# Reshaping a two-helix minibinder against ChiA1-BD-binding domain protein

The starting design is a 63-residue minibinder that lays two helices across a mostly helical, largely nonpolar patch of its target, ChiA1-BD-binding domain protein.

Target sequence: MSLTNNQKQLIELVSSMLPTAPAEIAQKNVDWYKQWSAGEKLSVGDRRAYEGILYEVVQAHTMQSGWEPPNVPALFKRVWTEEWPEWAQPTGAHDAYAKGAKVTHNGKKWISTADNNVWEPGVYGWEEIE

Starting binder sequence: SELEELKEQLKFYEPVVELAAYFISMAKAKGEENSVDYKKYVFLYNEAVKMAKELKKKIKALQ

In silico complex, binder last:
């Protein structure tokens, strides 16, 4: 597909703004960013997409197989963490929710009112916000 | 379809408006309204708004 000169200018301007785009905007638009791939040199502050999540480099390195961003928290941090992640049924103490934890469930927002919360929002231990 | 293509284009321009507005606001807060970069952000904002408006009009006309 051919691009107009204005479209090329827009893409270039957006590309120049990507390294410092605010986290909330950036994570909503992960497709703006280059995908992670082995072999590329990275500097601190560079941003790469991996499996639909945007990461930021915290230590300069050359990307290698096996160093995908989820595996190497010493090298990457997530740019944005969902404030209200979807509730997931806990399987044990290790993934139970803390008091004050925030989730989305059934299209509504909930805050945990219990420590070690393994309950489904709407059943027990969650206060509906919206 | 033409409708779906227009909707995809709109999905590109709307977040560009938000991004440009953020950078304009930051530049104003720093007093950098005479910078070359500020002028680029304003250009980006105006062009993205213009395109989004044109796309919304075309989409409405097909519905």
């Amino acid at each position: 597909m051919s691009l107009t000169n204005n479209q090329k200018q827009l893409i270039e301007l957006v590309s120049s703004m990507l390294p410092t785009a605010p986290a909330e905007i950036a994570q909503k638009n992960v497709d703006w960013y280059k995908q992670w791939s082995a072999g590329e040199k990275l500097s601190v502050g560079d941003r790469r997409a991996y499996e639909g999540i945007l990461y930021e480099v915290v230590q300069a390195h050359t990307m290698q197989s096996g160093w995908e961003p989820p595996n190497v928290p010493a090298l990457f941090k997530r740019v944005w963490t969902e404030e209200w992640p979807e509730w997931a049924q806990p399987t044990g103490a290790h993934d139970a929710y803390a008091k004050g934890a925030k989730v989305t469930h059934n299209g509504k927002k909930w805050i945990s009112t219990a420590d070690n919360n393994v309950w489904e929002p709407g059943v027990y231990g969650w206060e509906e916000i919206e | 379809s033409e409708l779906e293509e227009l909707k995809e284009q709109l999905k590109f321009y709307e977040p560009v408006v938000e991004l440009a507005a953020y950078f304009i606001s930051m530049a104003k807060a720093k007093g950098e309204e005479n910078s070359v970069d500020y002028k680029k952000y304003v250009f980006l904002y105006n062009e993205a708004v213009k395109m989004a408006k044109e796309l919304k009009k075309k989409i409405k006309a097909l519905q």

On the binder's first helix, Leu19 nestles among target Met17, Ala21, Ile25 and Trp32, while Glu18 forms a salt bridge with target Lys28. On its second helix, Leu44 meets target Leu10, Leu13, Val14 and Met17.

All structures and outcomes here come from comparing computed models, and none is measured. Each trial makes one or more replacements in the best binder so far, called the parent.

## Trial 1: Tyr13 to Arg and Glu18 to Met

Binder Tyr13 rests on target Leu10, while Glu18 touches target Ile25 and pairs with Lys28. Is binding better with arginine and methionine in their places? No, it is predicted to be far worse, and the parent stays. No reliable pose emerges, perhaps because a nonpolar contact and a charge pair are disturbed together.

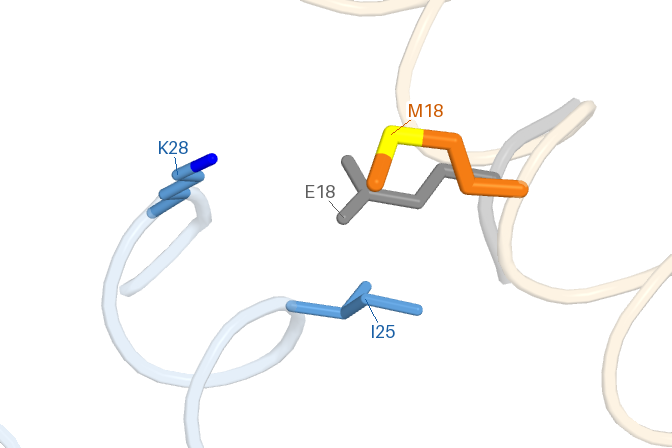
Glu18 to Met near target Ile25 and Lys28, with the old side chain gray, the new one orange and target residues blue. Throughout, dashed lines are the polar contacts of just the one model drawn; the discussion ignores those that don't recur across predictions.

## Trial 2: Leu19 to Phe and Glu47 to Met

Binder Leu19 sits among target Met17, Ala21, Ile25 and Trp32, and Glu47 grazes target Asn6 and Leu10. Were the binder to carry phenylalanine and methionine here, how would it fare? Likely on par with the parent, which is kept.

Phe19 keeps leucine's partners and adds target Val14 and Leu18, while Met47 leans on target Leu10. Elsewhere the binder gains contacts with target Gln7 and Ile11 and loses one with Asn29. Touching more of the target need not mean a better fit.

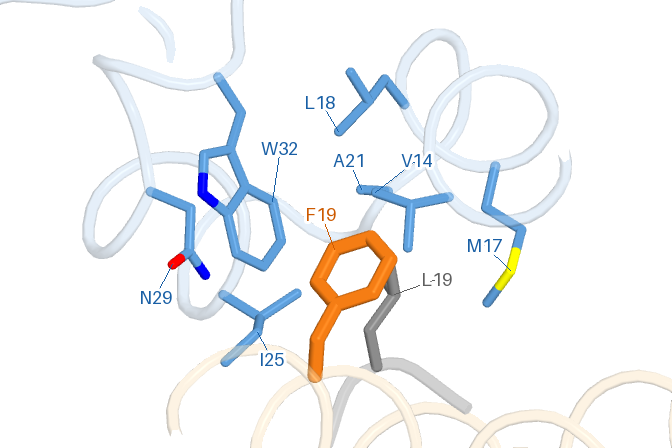
Leu19 to Phe among target Val14, Met17, Leu18, Ala21, Ile25 and Trp32.

## Trial 3: Ala20 to Tyr and Phe43 to His

Binder Ala20 only brushes target Met17, while Phe43, on the second helix, lies against target Gln9 and Leu13. How is binding affected by tyrosine and histidine at these positions? Very negatively, in the prediction, so neither is kept. The binder cannot be placed with confidence. Tyrosine may crowd a space suited to alanine, though this trial cannot separate the replacements.

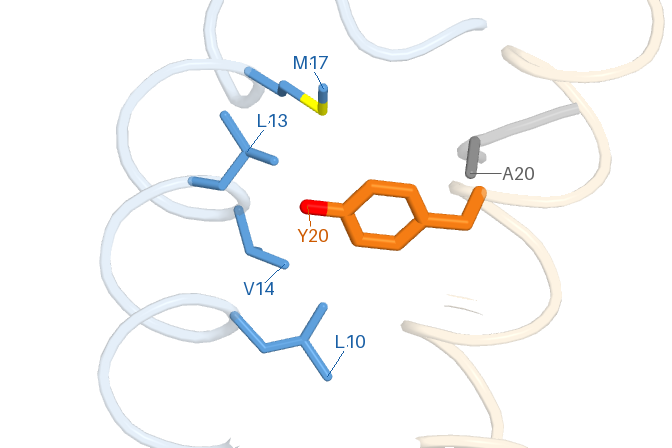
Ala20 to Tyr beside target Leu10, Leu13, Val14 and Met17.

## Trial 4: Glu8 to Ala and Tyr22 to Trp

On the binder's first helix, Glu8 has no lasting target contact and Tyr22 touches target Pro22. How do alanine and tryptophan look for binding? Promising: predicted binding improves, and this design becomes the parent.

Trp22 spans target Pro22 and Ile25, while Ala8 stays off the target. The broader ring may cover more nonpolar surface, and alanine may steady the helix. Either could account for the gain.

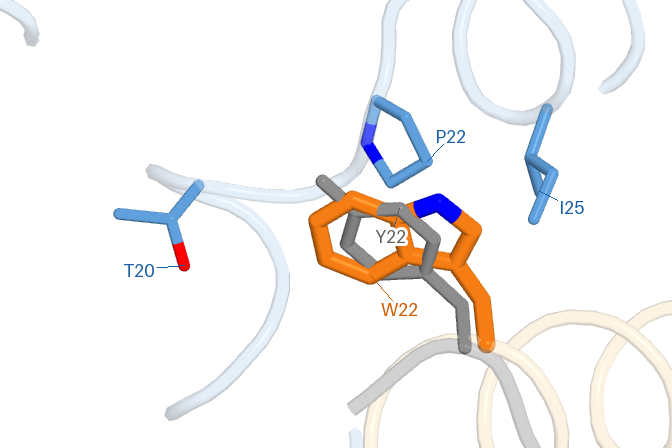
Tyr22 to Trp beside target Thr20, Pro22 and Ile25.

## Trial 5: Leu19 to Tyr and Lys40 to Arg

Binder Leu19 contacts target Met17, Ala21, Ile25 and Trp32, and Lys40 lies along target Leu13. Is binding better after switching them to tyrosine and arginine? No, it is computed to be much worse, and the parent stands. The pose is uncertain. A hydroxyl in nonpolar surroundings is a plausible cause, but arginine could contribute.

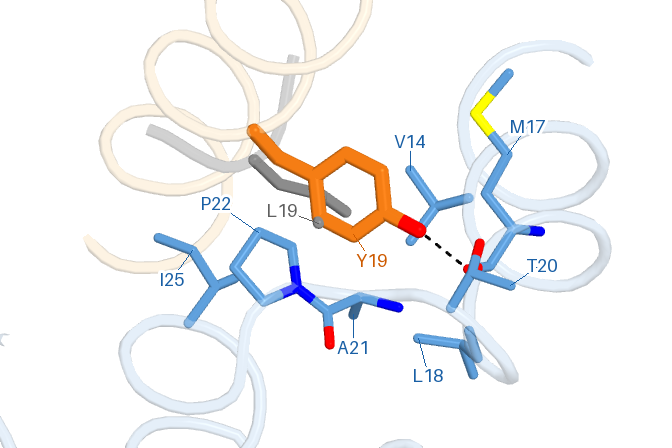
Leu19 to Tyr among target Val14, Met17, Ala21 and Ile25.

## Trial 6: Leu19 to Tyr

How would the binder fare with tyrosine alone replacing Leu19 in that same cluster? Likely far worse than the parent, which is retained. Again no dependable pose appears, so tyrosine is enough to do the damage. Since phenylalanine is tolerated in trial 2, the trouble is probably the cost of burying a hydroxyl, more than the ring's size.

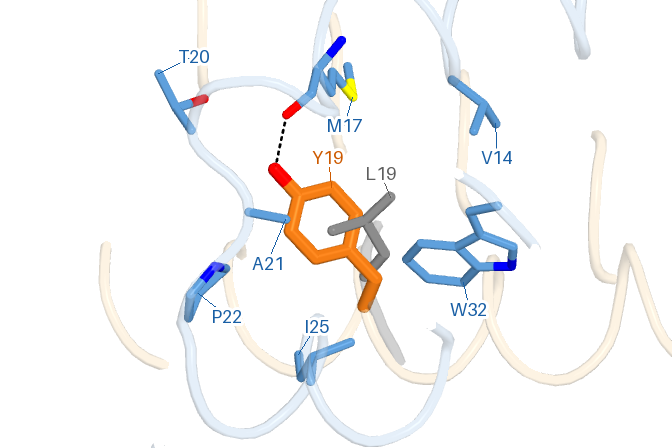
Leu19 to Tyr with target Met17, Ala21, Ile25 and Trp32.

## Trial 7: Phe43 to His

In this parent, binder Phe43 rests against target Gln9. How does histidine there affect binding? Hardly at all, by prediction, and the parent stays.

His43 only skims target Asn6 and Leu10. Binder Phe12 and Tyr13 lose contact with target Leu10, Phe12 also leaves target Trp32, and binder Gln9 reaches target Met1. This tolerance points toward Ala20 to Tyr as the problem in trial 3, although the parent differs.

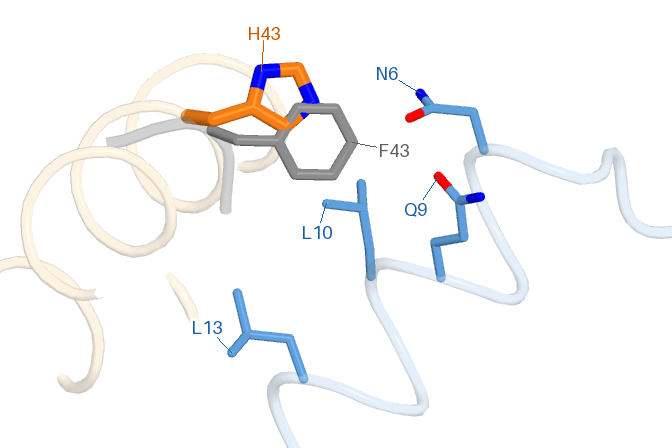
Phe43 to His near target Asn6, Gln9, Leu10 and Leu13.

## Trial 8: Phe23 to Lys and Phe43 to His

Binder Phe23 covers target Met17, Thr20 and Ala21, and Phe43 touches target Gln9. How do lysine and histidine look in their places? Poor: modelled binding deteriorates sharply, and both are dropped. There is no trustworthy pose to inspect. Histidine alone makes little difference, so the likely cause is charged lysine where a ring covered mostly nonpolar surface.

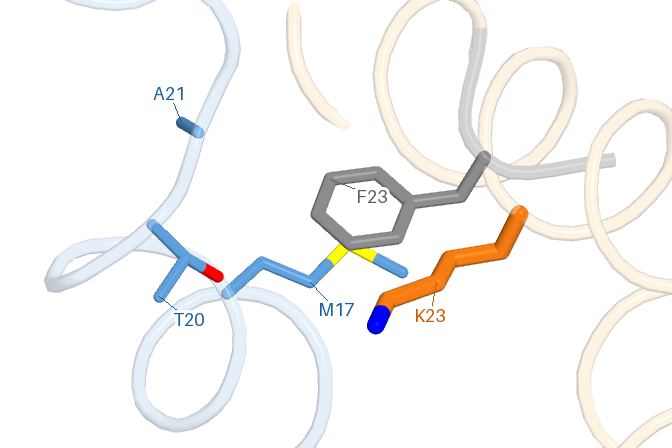
Phe23 to Lys facing target Met17, Thr20 and Ala21.

## Trial 9: Trp22 to Phe

Binder Trp22 lies across target Pro22 and Ile25. Is binding better with phenylalanine, or not? Not better; it is predicted to be about unchanged, so tryptophan stays. Phe22 still touches target Pro22 but not Ile25. That extra reach therefore seems dispensable, and does not by itself explain trial 4.

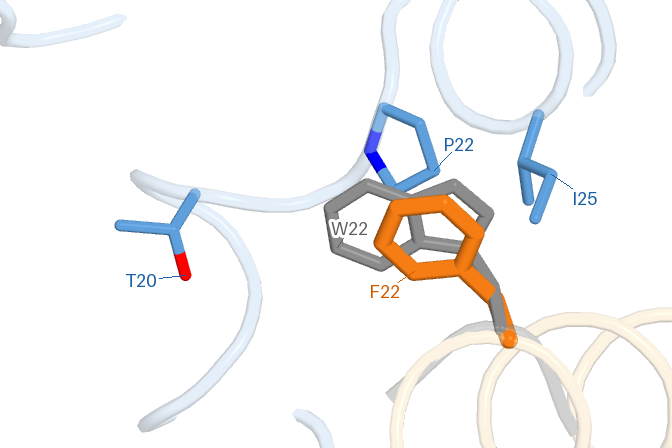
Trp22 to Phe beside target Thr20, Pro22 and Ile25.

## Trial 10: Tyr41 to Phe

Binder Tyr41 meets target Met17 from the second helix. Were it phenylalanine, how would the binder fare? Likely level with the parent, which carries on. Phe41 makes the same contact, suggesting that the ring does the work and the hydroxyl adds little.

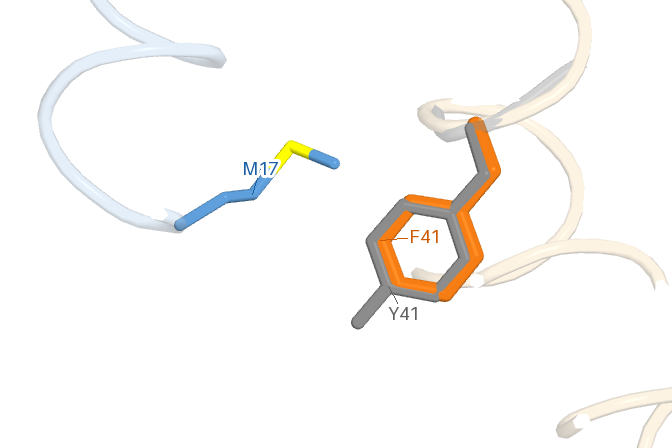
Tyr41 to Phe next to target Met17.

## Trial 11: Phe23 to Ile

How is binding affected when isoleucine replaces binder Phe23 over target Met17, Thr20 and Ala21? Negatively, and by a wide predicted margin, so the parent remains. The binder finds no convincing placement. With lysine also faring badly here, the position seems to need both nonpolar character and the reach or flat face of a ring.

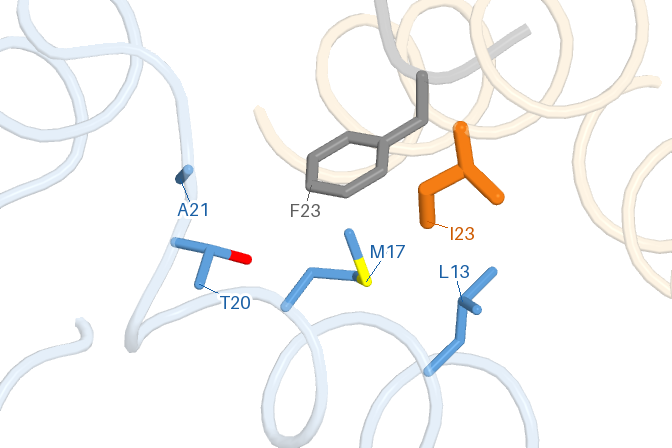
Phe23 to Ile near target Leu13, Met17, Thr20 and Ala21.

## Trial 12: Pro15 to Lys and Leu19 to Pro

Binder Pro15 touches target Asn29 and Trp32, and Leu19 touches target Met17, Ala21, Ile25 and Trp32. How do lysine at 15 and proline at 19 look for binding? Poor: expected binding falls steeply, and the parent is kept.

The pose shifts. Lys15 makes a backbone hydrogen bond to target Trp32, and Pro19 meets target Val14, Met17 and Asn29. Binder Phe12 and Tyr13 pick up target Gln7, but Phe12, Val16 and Glu18 lose target Trp32, Val14 and Ile25, respectively. The new proline may distort the helix, though neither replacement is isolated.

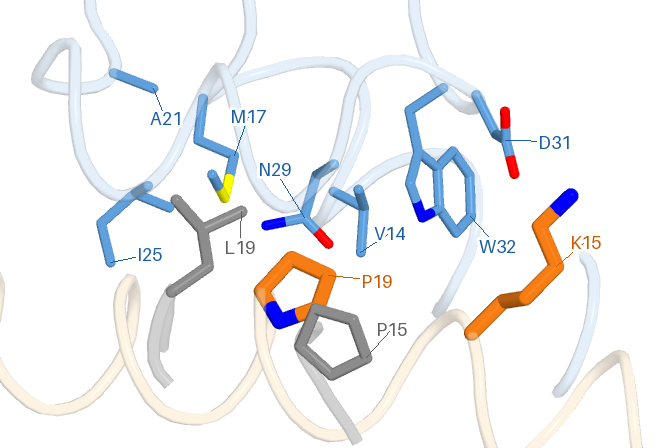
Leu19 to Pro and Pro15 to Lys among target Val14, Met17, Asn29 and Trp32.

## Trial 13: Phe43 to Thr and Leu44 to Tyr

Binder Phe43 contacts target Gln9, while Leu44 fits among target Leu10, Leu13, Val14 and Met17. Is binding better with threonine and tyrosine? No, the prediction is far worse, and neither carries forward. No clear pose results. Tyrosine may be too large or polar for leucine's niche, and threonine may weaken the helix.

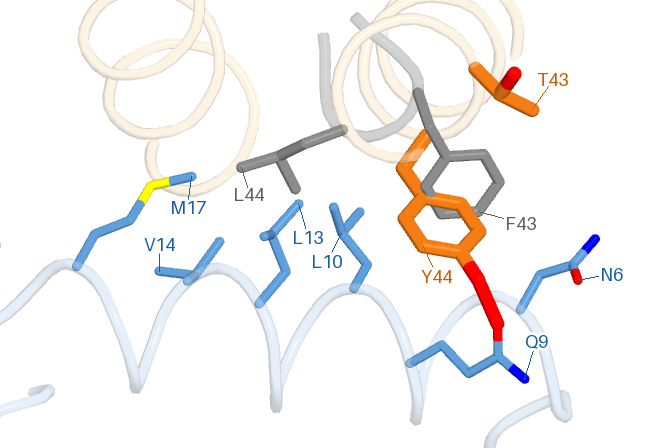
Leu44 to Tyr and Phe43 to Thr against target Gln9, Leu10, Leu13, Val14 and Met17.

## Trial 14: Phe12 to Ser and Leu19 to Phe

Binder Phe12 bridges target Leu10 and Trp32, and Leu19 occupies its cluster around target Met17 and Ile25. How would a binder with serine and phenylalanine here fare? Likely much worse than the parent, which stays. Its placement is unresolved. Trial 2 tolerates Phe19 in a different background, so suspicion falls on small, polar serine leaving nonpolar surface uncovered.

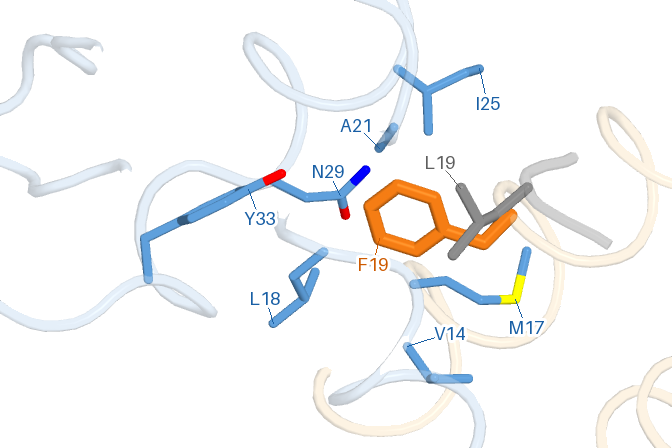
Leu19 to Phe amid target Val14, Met17, Leu18, Ala21 and Ile25.

## Trial 15: Phe43 to Trp and Lys56 to Arg

Binder Phe43 leans on target Gln9, while Lys56 has no regular target partner. How do tryptophan and arginine affect binding? Positively, in the model, and both enter the new parent.

Trp43 stretches across target Gln9, Leu10 and Leu13, while Arg56 makes no steady contact. Wider coverage of the target helix is a plausible reason, but tryptophan is not tested alone.

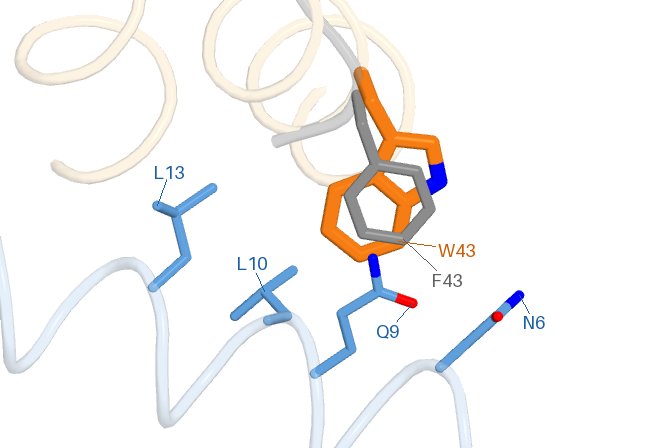
Phe43 to Trp beside target Asn6, Gln9, Leu10 and Leu13.

## Trial 16: Pro15 to Gly

Binder Pro15 sits against target Asn29 and Trp32. How does glycine look there? Promising: computed binding improves, and this design takes over as parent.

Gly15 scarcely reaches either residue, and target Trp32 now meets binder Val16 in place of Leu19. Removing the rigid ring without adding a side chain may let the helix settle more comfortably against the target.

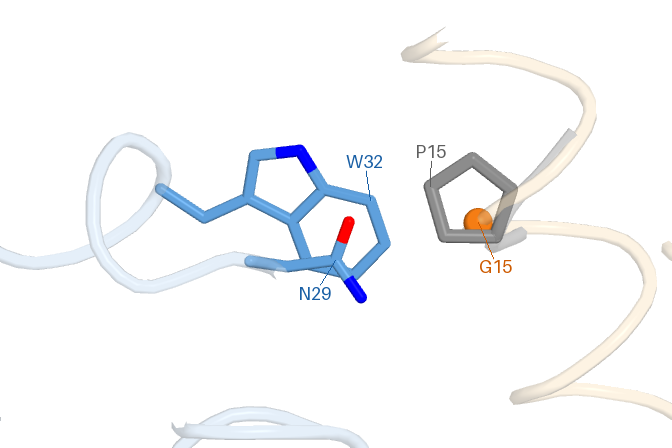
Pro15 to Gly near target Asn29 and Trp32.

## Trial 17: Asp37 to Ala

Binder Asp37, on the second helix, has no consistent target contact. Is binding better with alanine? Not better; the prediction is essentially unchanged, and the parent stands. Ala37 also lies off the interface, which probably explains why removing the charge matters so little.

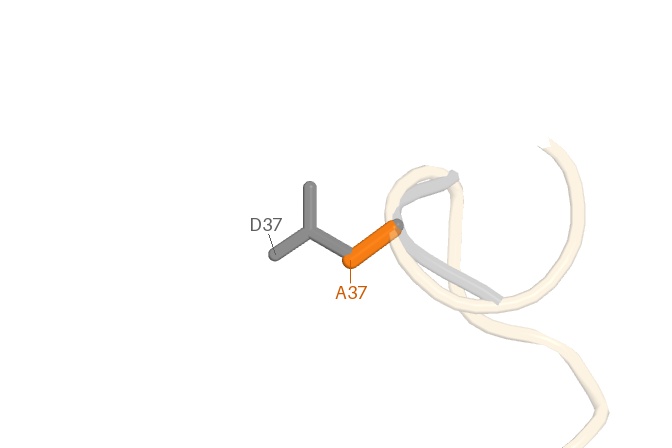
Asp37 to Ala, with no target residue close enough to draw.

## Trial 18: Glu18 to Tyr and Tyr41 to Gly

Binder Glu18 touches target Ile25 and pairs with Lys28, while Tyr41 rests on target Met17. Were they tyrosine and glycine, how would the binder fare? Likely far worse, so the parent is retained.

Tyr18 still touches target Ile25 but has no salt bridge, Gly41 loses target Met17, and binder Glu47 loses a hydrogen bond to target Asn6. Any of these losses could matter, as could glycine loosening the second helix.

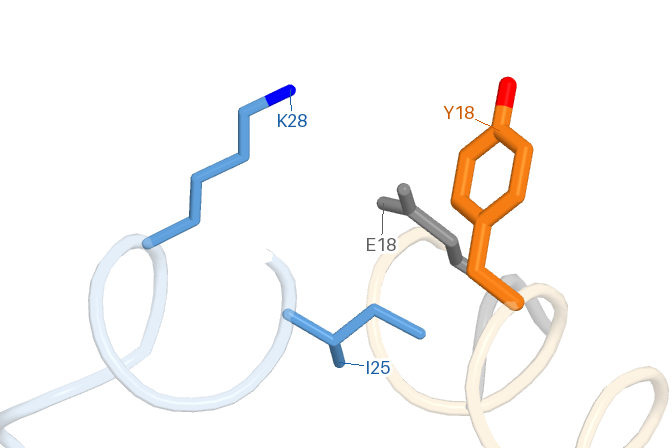
Glu18 to Tyr beside target Ile25 and Lys28.

## The resulting design

The best design comes from trial 16 and carries Glu8 to Ala, Pro15 to Gly, Tyr22 to Trp, Phe43 to Trp and Lys56 to Arg. It is predicted to bind far better than the start, with a confidently modelled interface.

Final binder sequence: SELEELKAQLKFYEGVVELAAWFISMAKAKGEENSVDYKKYVWLYNEAVKMAKELRKKIKALQ

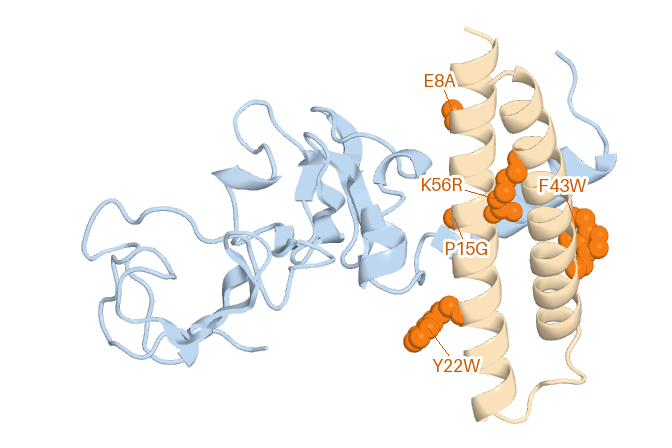
The whole final complex, with the target pale blue, the binder pale orange and side chains that differ from the start as orange spheres.

## What this target wants from a binder

The predictions favor nonpolar cover over target Leu10, Leu13, Val14, Met17, Ile25 and Trp32. Binder Val16, Leu19 and Leu44 supply the center, surrounded by aromatic rings at 12, 13, 22, 23, 41 and 43. At the rim, the favored design pairs binder Glu18 with target Lys28 and binder Glu47 with target Asn6.

Glycine is favored over proline at binder position 15. Tryptophans at 22 and 43 appear in improved designs, though each arrives with a second replacement. Phenylalanine is tolerated at 22 and 41, and in one setting at 19.

The predictions argue most directly against tyrosine at 19 and isoleucine at 23. With less certainty, paired replacements warn against proline at 19, bulk at 20 or 44, charge at 23, removing the rings at 12, 13 or 41, and giving up the acid at 18.